The binder covers a patch of the RecJ OB domain-containing protein from Gammaproteobacteria, made up of one face of a helix, a neighbouring strand and the loops beside them. The helix displays glutamates among greasy side chains.

The target sequence is: MDYEKFYKELFAPLEEKYGVLDEDTITSFVGFSAGGPVSLSKIEDKNLYVTCELAVYPDQRVSSEGLKFELFSIGSHSDDWCRTVFTAIGELSFEAELGDRHKINITGLVEGPEATDKIQLHLFSKTKIGNETYGLYEVVDV

The starting binder, a nanobody, is: QVQLQESGGGLVQAGGSLRLSCAASGSIDDDTIVGWYRQAPGKQREFVAISFKGVEFEAGSVKGRFTISRDNAKNTVYLQMNSLEPEDTAVYYCNVKQGGDEYWGQGTQVTVSA

Here is the predicted structure of the unmutated complex.
């Protein structure tokens, strides 16, 4: 799979609305499949962070809308919050079917001034790539 | 090797409550994935609830009525079941994933009478 082309297509609706993703994305030497934090792409001056590694794994469960997907947040949360929360929600997406308007309790996952008790997933876009349809879900505070 | 023992099932009237417990023979911590599943007669096993790393999530069919919790010091996982309906009648199974291994209990019967 050509991952660069795949993510360019998947992220096009996000880029149309919010602007072009920064070229030098957040990466991890220990990838998500090896137990490390999920990889993120970003628009740093807008605090926009999007996962760029979940939907390509065969074992991610399709959402209630029938989609493999990535997660994003804009304007509300730091890089560190997004990395921590999206890694946990990403892991959840391999264990349970998630979908639009689903609420997830994350009490205690993030400490300090950014502590968050609950988030909700909002379907942002559907994009057909090849024979399959992929989604972007916004993670919002409840 | 983790052994799981469910308890707390039984017969209850609709609208009632039950609390299921699952005792684990080994140590569980916040990174351990713990969950509840159920299987009604003639149906496939279905997801009920999961907890790990400070995340808790319940299936839509039981949302607002069931709550997963855990007490790691006691190596015990709980399912609080409120506002029970006859459609909740099933065998409830505890599930633990730890170190790449998956463990199941033998299940506890919950029967909700009209």

Residues are numbered sequentially along each chain, not by an antibody scheme. All structures and effects here come from a prediction model, and no binding has been measured.

At the outset, the nanobody's CDR2 supplies most contacts, while its framework F47 rests against target A96 and its CDR3 K97 forms a salt bridge with target E95. Every mutation is in the binder, and each trial is compared with the reference, the best design so far.

What do I50V and V55N do together in CDR2? They are predicted to be very damaging, and the model cannot place the binder reliably. I50 lies against target E95, and V55 grazes a greasy patch including target L92, I104 and I106. A shorter side chain at 50 or a polar one at 55 could be responsible.

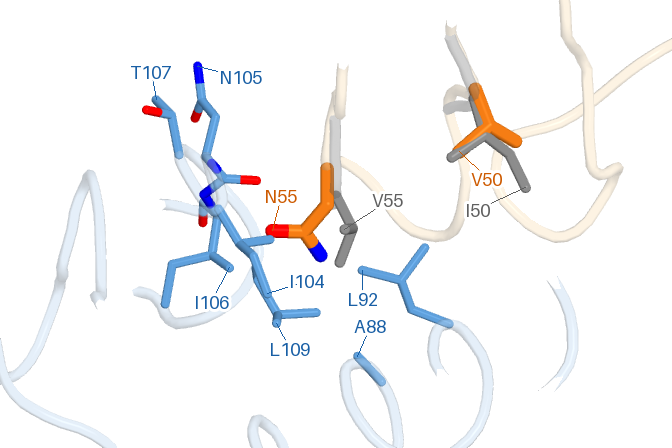
I50V and V55N laid onto the earlier pose near target L92, I104 and I106, with old side chains gray, new ones orange and target residues blue. Only one of the repeated predictions is pictured each time, with dashes for its possible hydrogen bonds; the text follows the consensus of the predictions, so the two can differ.

How does I33Y fare in CDR1? Computed binding goes down sharply, with no dependable pose. The isoleucine only brushes target E95, and a bulky ring may not fit beside that glutamate.

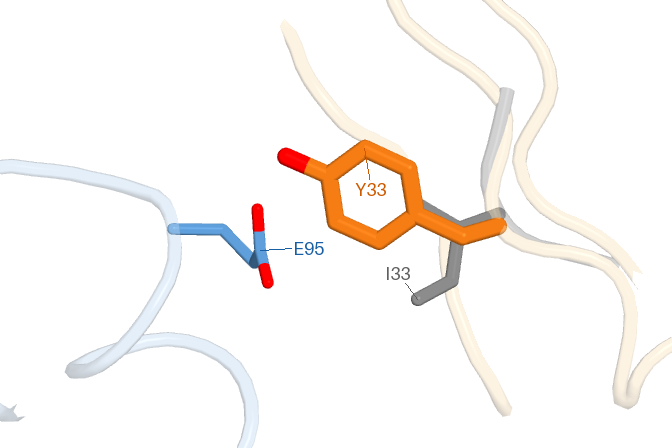
I33Y beside target E95.

What about F57H in CDR2? It is predicted to be harmful, and the pose becomes uncertain. F57 nestles among target L92, A96, L98, H102 and I104, a largely hydrophobic pocket that a smaller, more polar ring probably fills less well.

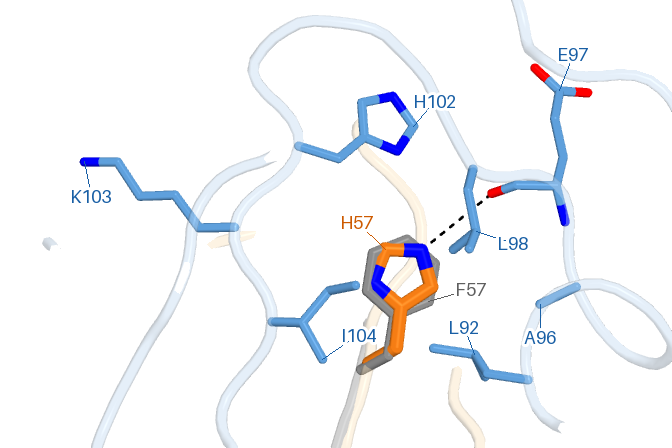
F57H with target L92, A96, L98, H102 and I104.

And if G54N comes with K97Y? The pair is predicted to be highly damaging, leaving no trustworthy pose. G54 skims the target around T107. Tyrosine cannot keep the salt bridge from binder K97 to target E95, a plausible cost, though the asparagine may contribute too.

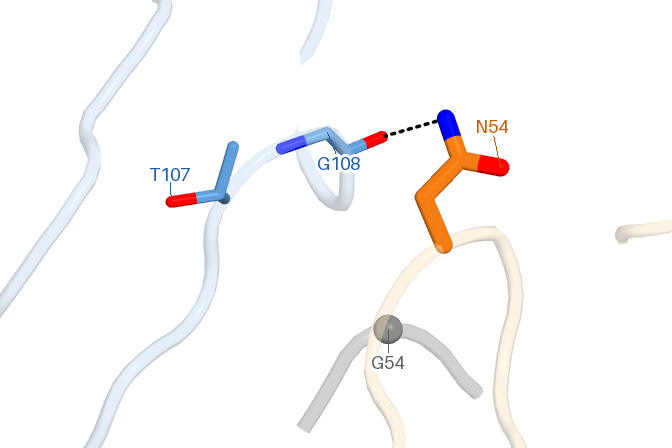
G54N near target T107 and G108.

What happens with F57Y? This mutation is predicted to be helpful and enters the reference. The ring still meets target L92, A96, L98 and I104, and the residue now hydrogen-bonds to H102 and the backbone of E97. Tyrosine seems to suit a greasy pocket with polar partners at its rim.

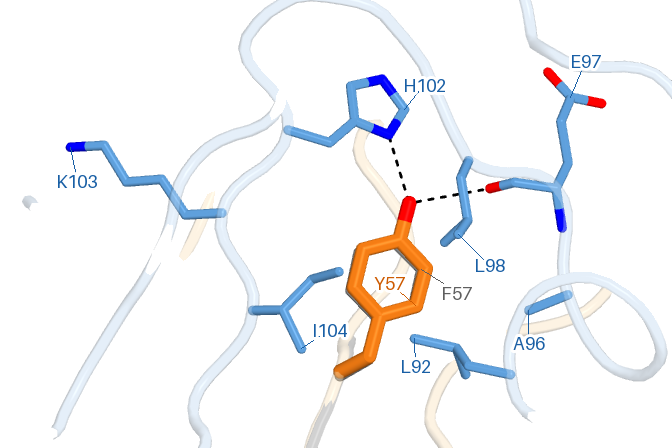
F57Y with target L92, E97, L98, H102 and I104.

What comes of combining F52Y and K97W? Computed binding goes down steeply, and no convincing pose emerges. Binder F52 sits against target E91 and L92, where an added hydroxyl may be awkward, and tryptophan at 97 gives up the charge pairing with target E95. Their effects cannot be separated.

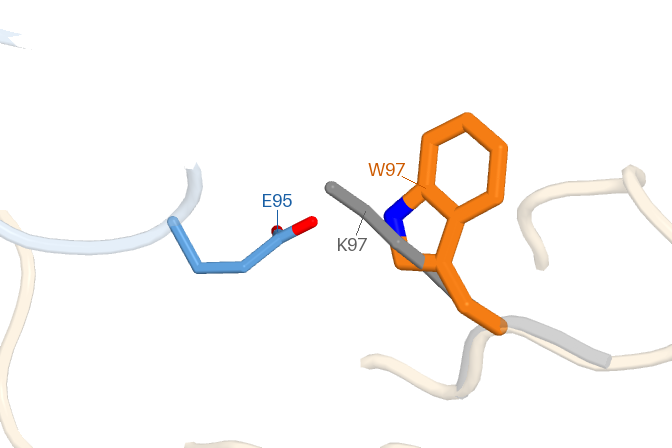
K97W laid onto the earlier pose beside target E95.

How does the design respond to G54F? Computed binding goes up, and F54 is carried forward. Where glycine hardly reaches the target loop, phenylalanine lies against G108 and L109, probably covering unused nonpolar surface. Binder Y57 also picks up side-on contact with target E97.

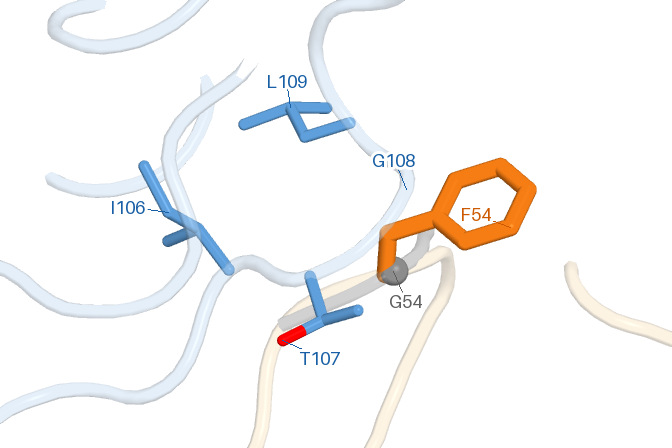
G54F with target I106, T107, G108 and L109.

What follows from I33K with E56Q? Together they are predicted to be advantageous, and both join the reference. Unlike isoleucine, K33 lies along target E91 and E95 and forms salt bridges with both. Binder Q56 keeps the backbone hydrogen bond to target N105, while Y57 loses its extra E97 contact. Both mutations make the binder less negative, which may suit this acidic surface, but neither is tested alone.

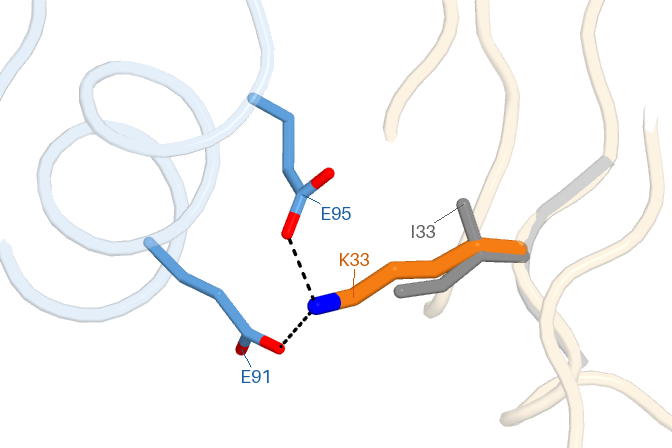
I33K with target E91 and E95.

Where does K33T lead? It is predicted to be harmful. Short, neutral threonine makes no lasting contact with the target, and both of the lysine's salt bridges disappear. Since Q56 stays in place, this suggests that K33 matters in its own right.

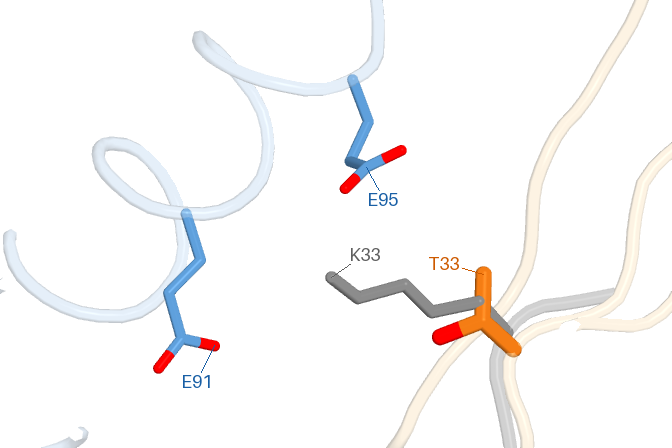
K33T with target E91 and E95.

What does F52R do? Computed binding goes down a long way. Arginine forms a salt bridge with target E91 but gives up the ring's close fit against E91 and L92, and binder K33 and K53 both lose their bridges to E91. The new charge apparently competes for a glutamate that already has partners.

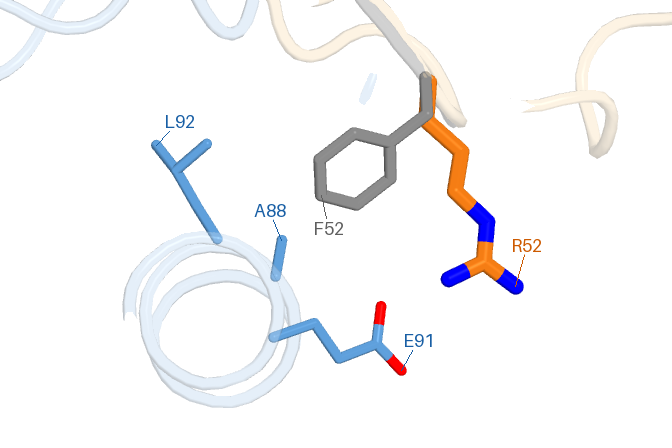
F52R with target A88, E91 and L92.

How about V55K? The mutation is predicted to be severely damaging, with no reliable placement of the binder. Valine makes only light contact with target A88, L92, I104, N105 and I106, but these surroundings are mostly nonpolar and probably a poor home for a long, charged side chain.

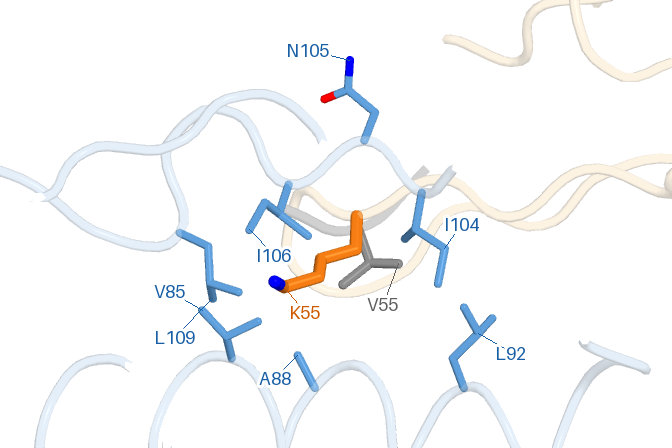
V55K laid onto the earlier pose near target A88, L92, I104 and I106.

What is the effect of Y57N? Computed binding goes down heavily, and the model settles on no clear pose. Asparagine can form hydrogen bonds, but is likely too short to fill the pocket by target L92, L98 and I104 or to reach H102 and E97 as tyrosine does.

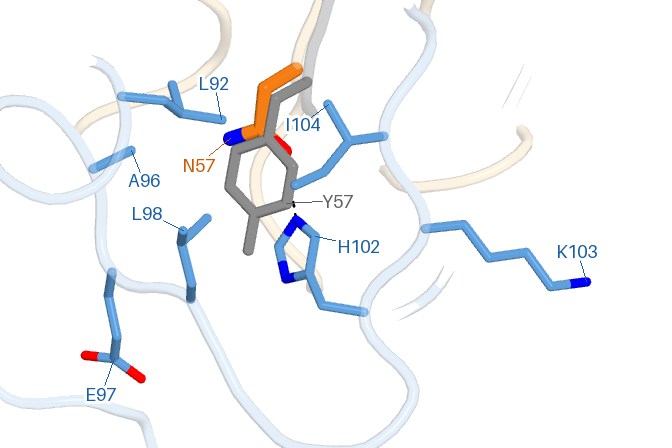
Y57N with target L92, E97, L98, H102 and I104.

And F52V? It is predicted to be very harmful. Valine keeps no consistent hold on the target, and binder K33 loses its bridge to target E91 and its close contact with both glutamates. Greasiness alone seems insufficient: the phenyl ring may both reach the helix and help position the lysine.

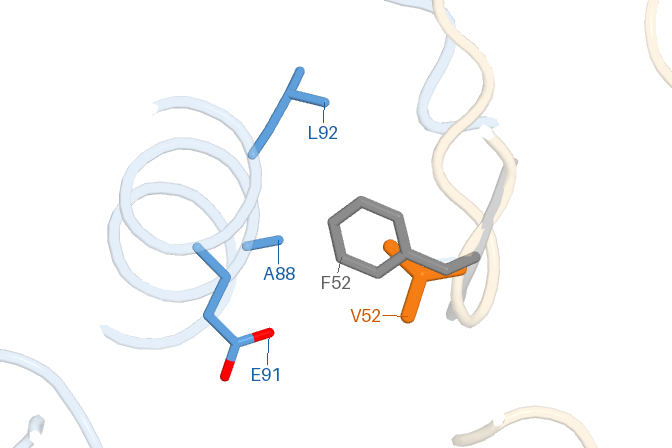
F52V with target A88, E91 and L92.

What does V55H bring? Computed binding again goes down sharply, and the pose is in doubt. Histidine is larger and more polar than the valine facing target L92, I104 and I106. As with lysine, a snug, nonpolar space would explain the result.

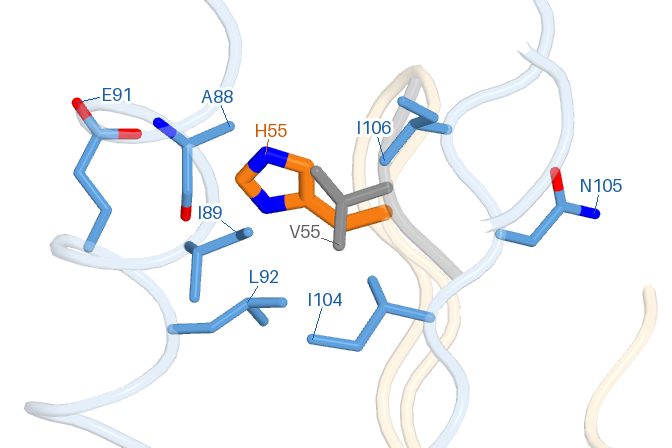
V55H with target A88, L92, I104 and I106.

How do F54L and Y57M fare together? They are predicted to be strongly damaging. Leucine keeps target G108 but loses L109. Methionine keeps target L92, L98 and I104 but loses A96 and both hydrogen bonds. Close contact with target E91 also shifts from binder K33 to K53. Either missing ring could account for the decline.

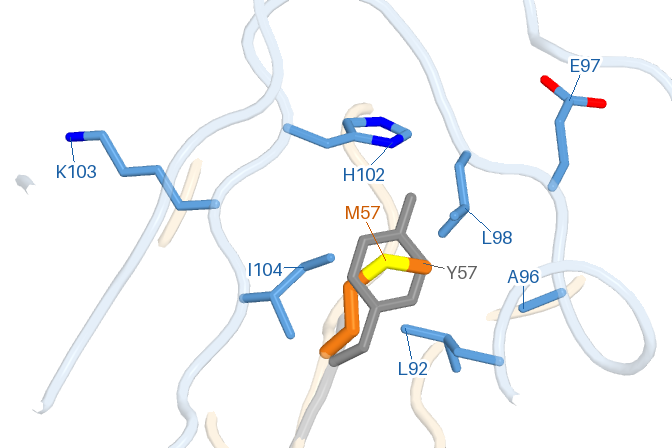
Y57M with target L92, A96, L98, H102 and I104.

What happens with Y57H? This mutation is predicted to be very harmful. Histidine touches target L92 and L98, but A96, I104 and both hydrogen bonds drop away. As F57H also suggests, the pocket seems to need a larger, greasier ring.

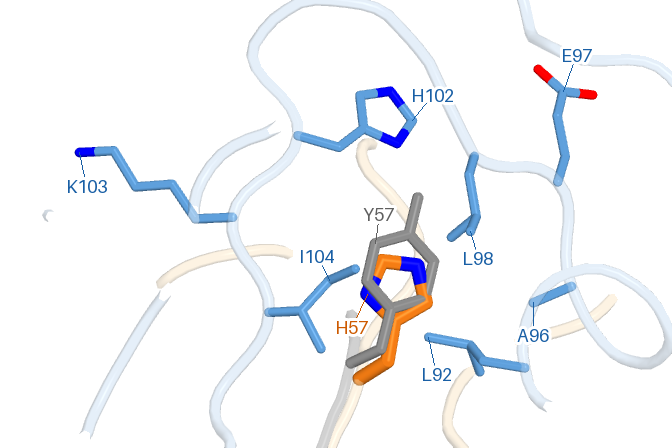
Y57H with target L92, A96, L98, H102 and I104.

What do I50Q and F52H do as a pair? Computed binding goes down. Glutamine still lies against target E95, whereas histidine only grazes E91 and leaves L92. Binder K53 loses its bridge to E91, and K33 its close contact there. The contacts point toward position 52, without isolating it.

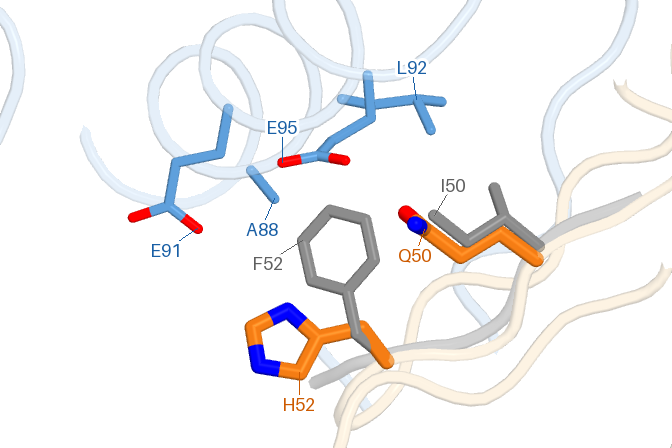
I50Q and F52H with target E91, L92 and E95.

The best design carries I33K, G54F, E56Q and F57Y. It has a confidently modelled interface and is predicted to bind far better than the start.

Its sequence is: QVQLQESGGGLVQAGGSLRLSCAASGSIDDDTKVGWYRQAPGKQREFVAISFKFVQYEAGSVKGRFTISRDNAKNTVYLQMNSLEPEDTAVYYCNVKQGGDEYWGQGTQVTVSA

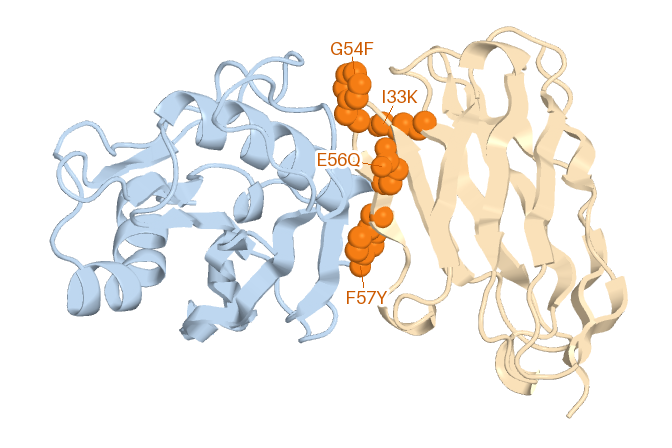
The final complex, with the target pale blue, the binder pale orange and side chains that differ from the start as orange spheres.

What, then, does this target want? The predictions favor lysines at binder positions 33, 53 and 97, paired with target E91 and E95, although 53 is never varied and 97 changes only alongside other mutations. They favor three rings in CDR2: F52 against the helix, F54 over target G108 and L109, and Y57 filling the pocket while hydrogen-bonding at its rim. Binder F47 and I50 add nonpolar contact, position 56 holds target N105 through its backbone, and position 55 does best as a small, hydrophobic valine.

The predictions argue against bulky polar or charged side chains at 55, tyrosine or threonine in place of the lysine at 33, and smaller residues at 52 or 57. Positive charge is favored only where it fits: at 52, it displaces existing salt bridges and sacrifices a ring.